The target is the chloroplastic 30S ribosomal protein 3 from Phaeocystis, or possibly one domain of it.

Target sequence: MAPRFKLNILWLENELGIAIDQIQAGEQIPLTDYFFWPKSDTWDQIRQELETKPWILTKEKAQLLNATATIMNEWQNSMNKTAK

Starting binder sequence: MSLKEELKENIKELKEEIKEFKKLIKEVDFKNSFISKEEALAQYKQAEEVVATAEKKIEDMDEYMLKIMILKIARYRQMLKVLIKELKKLKKKQ

This is the structural model for those sequences.
Amino acid sequence: MAPRFKLNILWLENELGIAIDQIQAGEQIPLTDYFFWPKSDTWDQIRQELETKPWILTKEKAQLLNATATIMNEWQNSMNKTAK
Amino acid sequence: MSLKEELKENIKELKEEIKEFKKLIKEVDFKNSFISKEEALAQYKQAEEVVATAEKKIEDMDEYMLKIMILKIARYRQMLKVLIKELKKLKKKQ
């Protein structure tokens, strides 16, 4: 089954931006705004956004939140390797 | 303000952000940058494409299509404002 949602990533020097799109009929439709880590609790902000959207399956919410956490960890590890 | 008027205003604002972004791409040294020049140019082209699509179709959009396009434009504006800010910081260090 083709994914119904996509994470958009802004990988920046001192912050990480994450937004989610819904894919509908081949079109990417914005589902959330960008949220920026670490200046905000991006994982929790995305969790709250997904909670207000009942058409998103619990399995899909979990997958999106896990993907968000994975990207946040990868970004943080990248920062630790190149920290000045 | 009607949805068409809102979209037209947001397109105008995004065009200004695209112009500033392109100027920064020309001025910034991308060595050791958080983004490559190729990636920045790709984002610039994508933003131009969404504006062109919106301008071409705006008179034929129904209310649902207008709402969707307003969200798309807002997303590109948010992204470009962040990239412009980061490129200005990079230029200042150079």

All structures and binding outcomes here are computational estimates, and none has been measured.

## Step 1: Positions 34, 72 and 75

What happens when the binder takes F to W at position 34, K to H at 72 and R to Y at 75? Predicted affinity is far lower, and the substitutions are dropped. No reliable complex emerges. In the starting design, the binder's R75 forms a salt bridge with target D21 and hydrogen bonds to the backbone of target I20 and T32. Tyrosine is unlikely to reproduce that network, though any of the substitutions could be responsible.

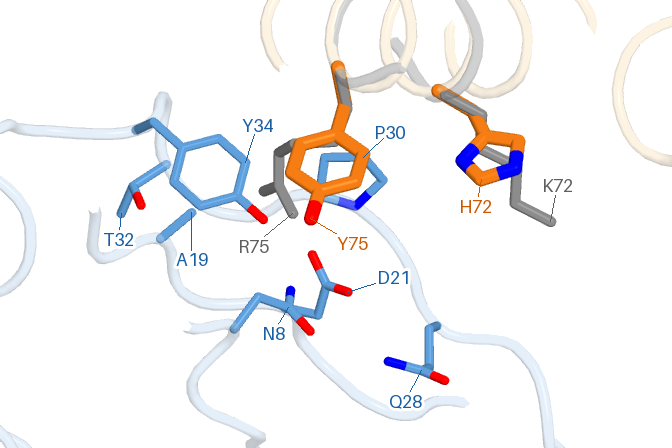
R to Y at 75 and K to H at 72, overlaid on the earlier pose near target D21, P30 and T32, with old side chains gray, new ones orange and target residues blue. The close-ups each come from a single predicted structure, whose polar contacts are dashed; only those that persist from model to model count as bonds in the text.

## Step 2: Positions 34, 75 and 78

How do F to Y at position 34, R to P at 75 and Q to F at 78 fare? The variant ranks much worse than the start and cannot be placed with confidence. Proline removes the arginine side chain and may distort the binder's third helix. Phenylalanine cannot make the hydrogen bond that binder Q78 donates to the backbone of target Y34.

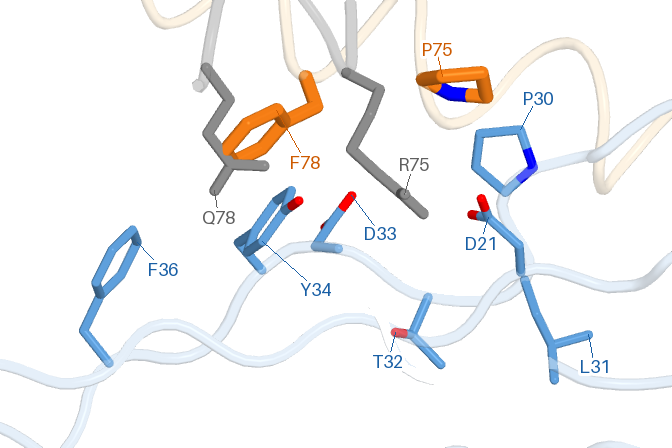
R to P at 75 and Q to F at 78, with target D21, T32 and Y34.

## Step 3: Position 86

What does E to R at position 86 do alone? Predicted affinity decreases sharply. The binder's E86 lies against target L12 and near the like charge of target E15, so a positive residue might seem suitable. Yet the binding mode becomes uncertain, and the contacts do not explain why.

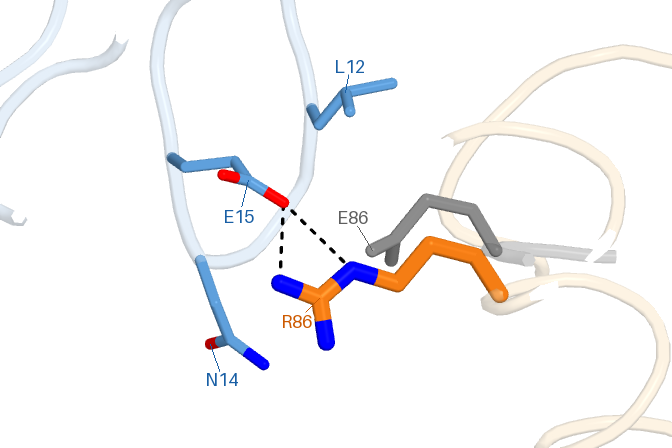
E to R at 86, with target L12, N14 and E15.

## Step 4: Positions 34, 64 and 72

What follows from F to E at position 34, Y to W at 64 and K to E at 72? The design scores far below the start, with no dependable pose. Binder F34, in a loop, rests on target L12 and E13, while binder K72 pairs with target E27. Both new glutamates would therefore face acidic residues, and repulsion is a plausible cause.

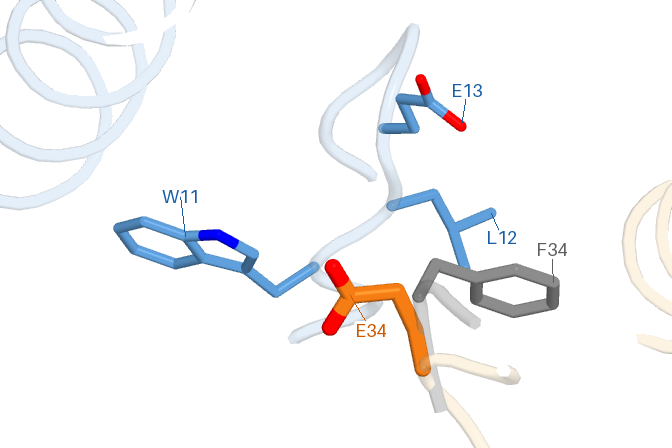
F to E at 34, with target W11, L12 and E13.

## Step 5: Positions 34, 82 and 93

What about F to T at position 34, V to I at 82 and K to I at 93? The modelled interaction gets much weaker, and its geometry is unresolved. The binder gives up an aromatic ring beside target L12, adds bulk beside target F36 and loses the charge that pairs with target E13. These effects cannot be separated.

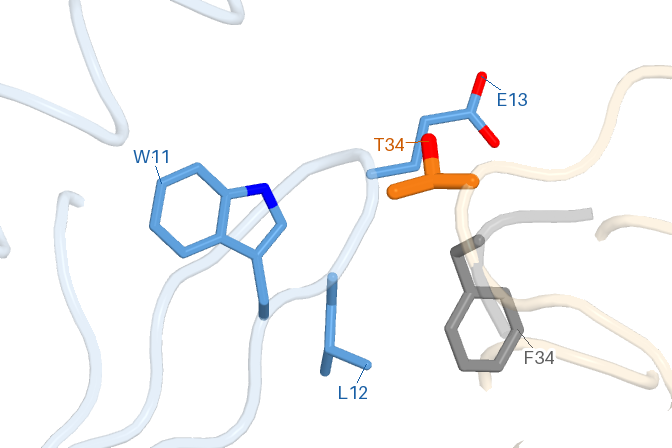
F to T at 34, with target W11, L12 and E13.

## Step 6: Positions 85 and 86

How does the binder respond to K to R at position 85 and E to Y at 86? Predicted affinity increases, and this becomes the best design so far. Binder K85 has no stable partner, whereas R85 forms a salt bridge with target E15. Binder Y86 keeps the contact with target L12 while removing a negative charge near E15, and binder L83 now reaches L12 too. Either substitution, or both, could account for the gain.

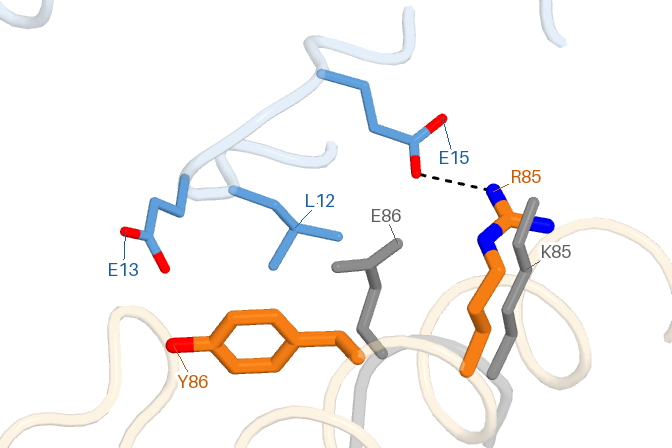
E to Y at 86 and K to R at 85, with target L12, E13 and E15.

## Step 7: Positions 72, 75 and 79

What comes of K to I at position 72, R to K at 75 and M to L at 79? The variant ranks far worse than the step 6 design. Binder K75 still pairs with target D21 but loses the backbone hydrogen bonds to target I20 and T32, suggesting that charge alone cannot replace arginine's branched tip. Binder I72 also forfeits the salt bridge to target E27, while binder L79 stays on target L10.

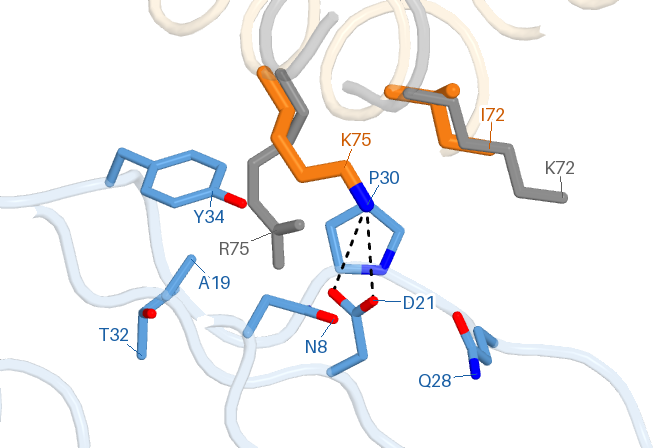
R to K at 75 and K to I at 72, with target D21, P30, T32 and Y34.

## Step 8: Positions 75, 78 and 93

Where do R to D at position 75, Q to L at 78 and K to Y at 93 lead? Predicted affinity is much lower, and no trustworthy pose remains. Aspartate would put a negative charge near target D21. The other substitutions remove side chains that bond to the backbone of target Y34 and pair with target E13, so they may contribute too.

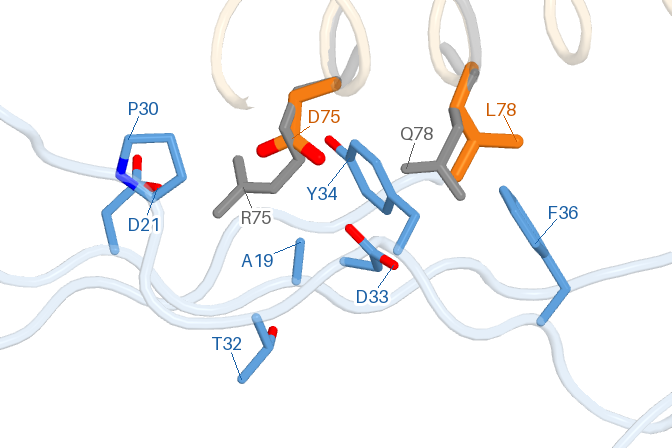
R to D at 75 and Q to L at 78, overlaid on the earlier pose near target D21, T32 and Y34.

## Step 9: Position 82

What is the effect of V to Y at position 82? It scores far below the best design so far. The tyrosine touches target F36, as valine does, and also reaches target E15, but binder L83 loses contact with target L12. The large ring may hold the helix away from the target.

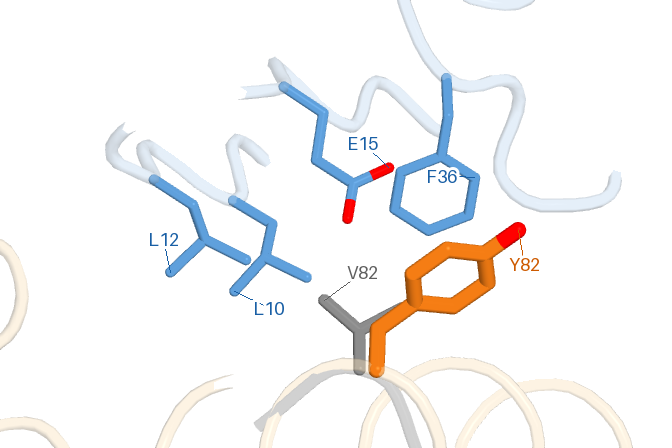
V to Y at 82, with target L12, E15 and F36.

## Step 10: Positions 34, 86 and 89

How do F to R at position 34, Y to K at 86 and K to H at 89 compare? The modelled interaction gets far weaker. Binder R34 gains a hydrogen bond to target S78 but loses phenylalanine's contacts with target W11 and M79. Binder K86 adds a salt bridge to target E15, and binder H89 finds no lasting partner. The new polar bonds apparently do not make up for the lost aromatic packing.

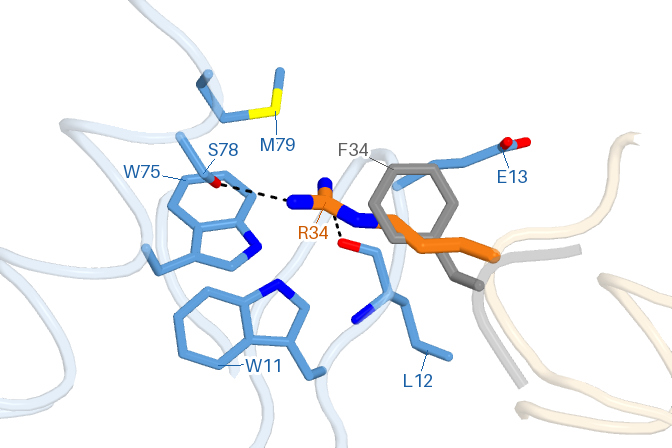
F to R at 34, with target W11, L12, E13, S78 and M79.

## Step 11: Position 82

What does V to A at position 82 bring? Predicted affinity is higher, and the substitution is carried forward. Alanine still touches target F36, and binder Y86 gains contact with target E13, although binder K72 loses its salt bridge to target E27. Together with step 9, this suggests that a small side chain lets the helix settle better against F36.

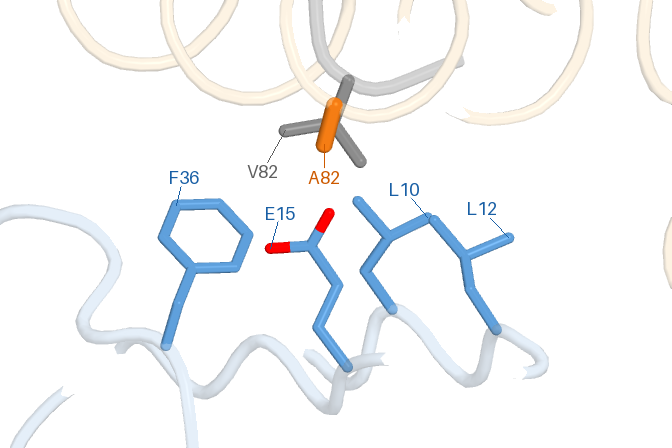
V to A at 82, with target L10, L12 and F36.

## Step 12: Positions 78, 87 and 89

What results from Q to A at position 78, L to I at 87 and K to E at 89? The variant ranks better and becomes the best design so far. Binder A78 keeps contact with target F36 but gives up the backbone hydrogen bond to target Y34, a residue that binder M79 now touches. Binder E89 loses lysine's hydrogen bond to target N14, and position 87 stays out of contact. A closer fit is possible, but no single substitution can be credited.

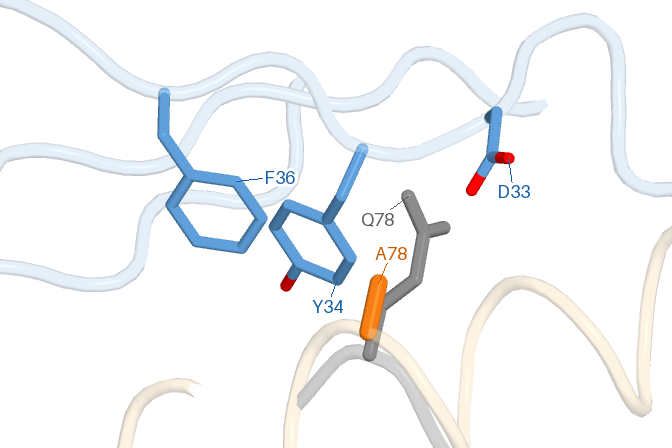
Q to A at 78, with target D33, Y34 and F36.

## Step 13: Position 83

What happens with L to F at position 83? Predicted affinity is about the same, so leucine stays. The ring keeps the contact with target L12 and adds target L10, while binder M79 shifts from target Y34 to L10. This nonpolar patch seems to accept either side chain.

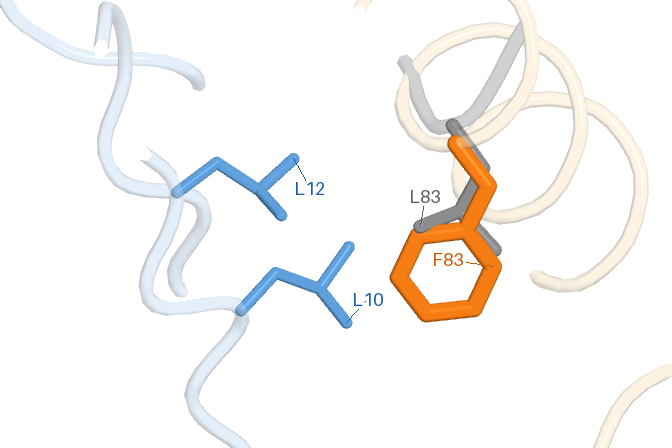
L to F at 83, with target L10 and L12.

## Step 14: Position 64

How does Y to Q at position 64 fare? It scores level with the best design so far and is not kept. The tyrosine only grazes target Q24 and I29, and glutamine makes no persistent contact, so this position probably contributes little.

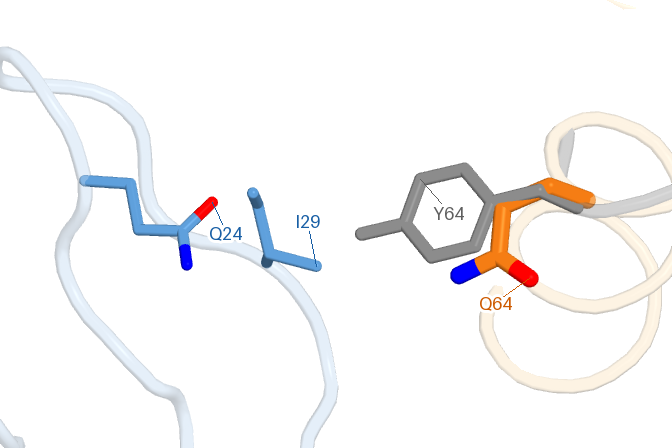
Y to Q at 64, with target Q24 and I29.

## Step 15: Positions 74, 78 and 85

What do A to L at position 74, A to Q at 78 and R to K at 85 do together? Predicted affinity decreases. Binder Q78 restores the hydrogen bond to the backbone of target Y34, but binder L74 finds no stable contact and K85 loses the salt bridge to target E15. Binder L71 also comes away from target L31 and T32, so the added bulk may shift the helix.

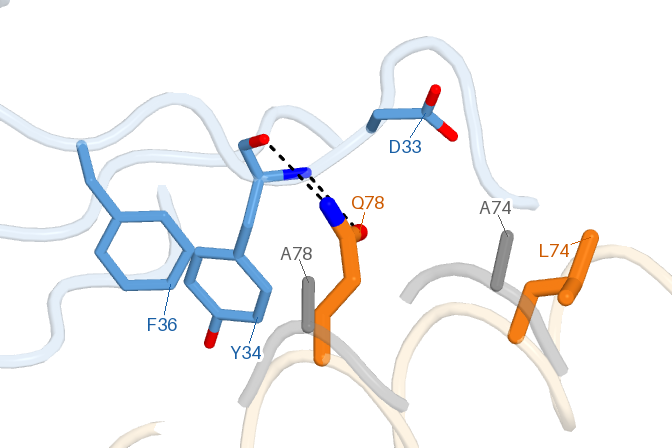
A to Q at 78 and A to L at 74, with target D33, Y34 and F36.

## Step 16: Positions 72, 75 and 78

What about K to R at position 72, R to A at 75 and A to I at 78? The design ranks much worse, and its placement is unreliable. Alanine removes the side chain bonded to target I20, D21 and T32, and an arginine at binder position 72 does not rescue the variant. Isoleucine may also crowd target F36.

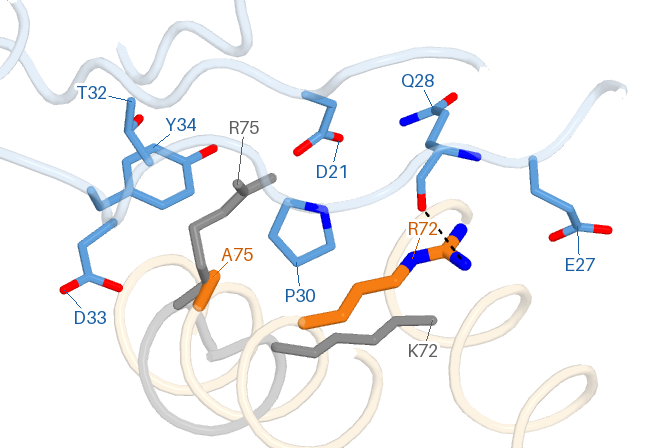
R to A at 75 and K to R at 72, with target D21, E27, P30 and T32.

## Step 17: Position 85

What does R to K at position 85 do alone? The modelled interaction is essentially unchanged, and arginine stays. Lysine only brushes target E15, so the salt bridge appears to add little here. By inference, position 86 is the likelier source of the gain in step 6, and position 74 or 78 of the loss in step 15.

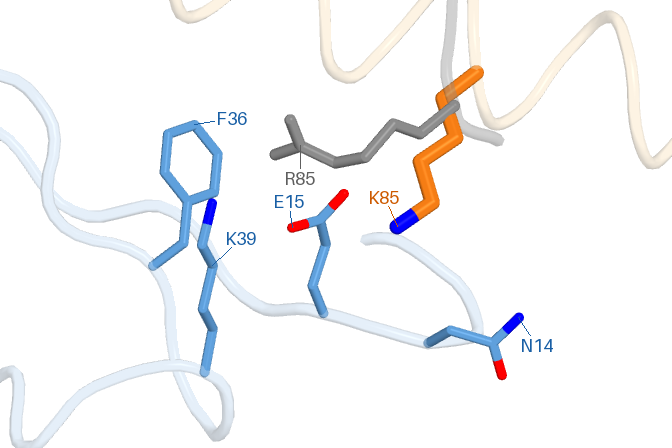
R to K at 85, with target E15 and K39.

## Step 18: Positions 64 and 71

What follows from Y to W at position 64 and L to V at 71? Predicted affinity is lower. Binder L71 lies along target P30, L31, T32 and D33, whereas the shorter valine reaches only P30. Binder W64 makes no lasting contact, so the lost packing is the more likely cause.

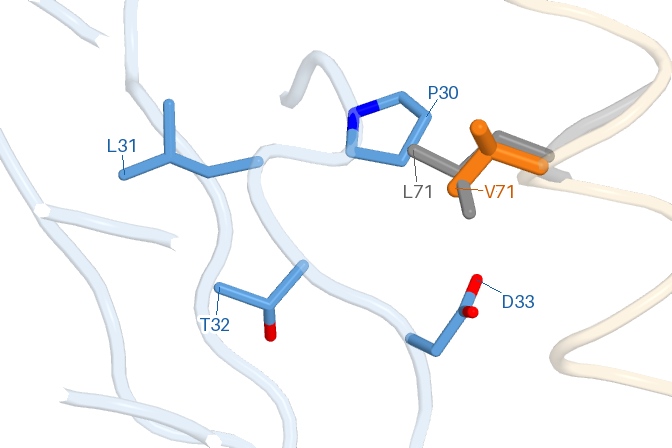
L to V at 71, with target P30, L31, T32 and D33.

## Step 19: Positions 75 and 86

How do R to N at position 75 and Y to R at 86 compare? The variant scores below the best design so far. Binder N75 hydrogen bonds to the backbone of target T32 and Y34 but no longer reaches target I20 or D21. Binder R86 trades packing on target L12 for a salt bridge with target E13, and binder F34 loses much of its packing. Either substitution could explain the decline.

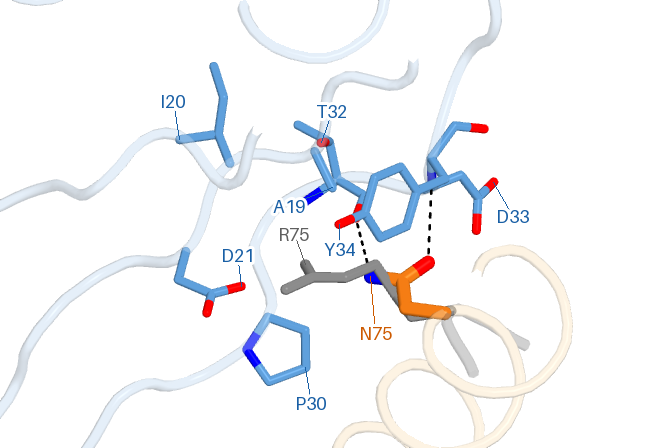
R to N at 75, with target I20, D21, T32 and Y34.

## What this target wants

The best design overall comes from step 12. It carries A78, A82, R85, Y86, I87 and E89, and ranks far better than the start, with a confidently predicted interface.

Final binder sequence: MSLKEELKENIKELKEEIKEFKKLIKEVDFKNSFISKEEALAQYKQAEEVVATAEKKIEDMDEYMLKIMILKIARYRAMLKALIRYIKELKKKQ

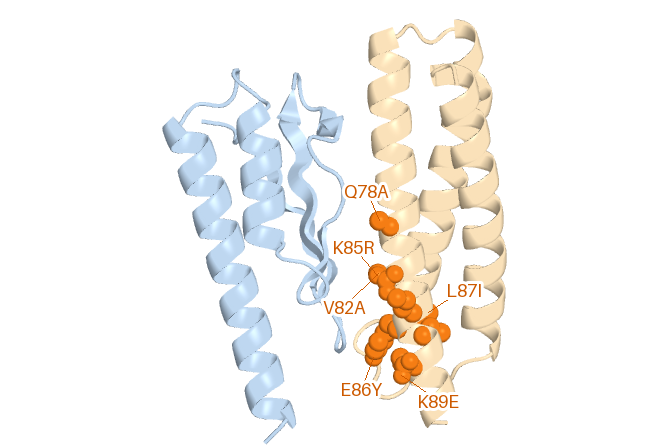
The whole final complex, with the target pale blue, the binder pale orange and side chains that differ from the start as orange spheres.

The predictions favor a binder whose third helix presents arginine at position 75 to target D21 and the backbone of target I20 and T32. Every variant that replaces it ranks worse, although each also carries other substitutions. With the same caveat, they favor phenylalanine at binder position 34, against target W11, L12, E13 and M79, and leucine at 71, along target P30 to D33.

Facing target F36, the predictions favor alanine at binder position 82 and probably at 78. Beside target L12, they favor tyrosine at 86 and accept leucine or phenylalanine at 83. Binder I68 and M79 add nonpolar packing and K93 pairs with target E13, while positions 64 and 85 show some tolerance.

The changes to avoid, as modelled, are bulk at binder position 82, a charged residue at 34 or 86, and trading close nonpolar packing for an extra salt bridge or hydrogen bond.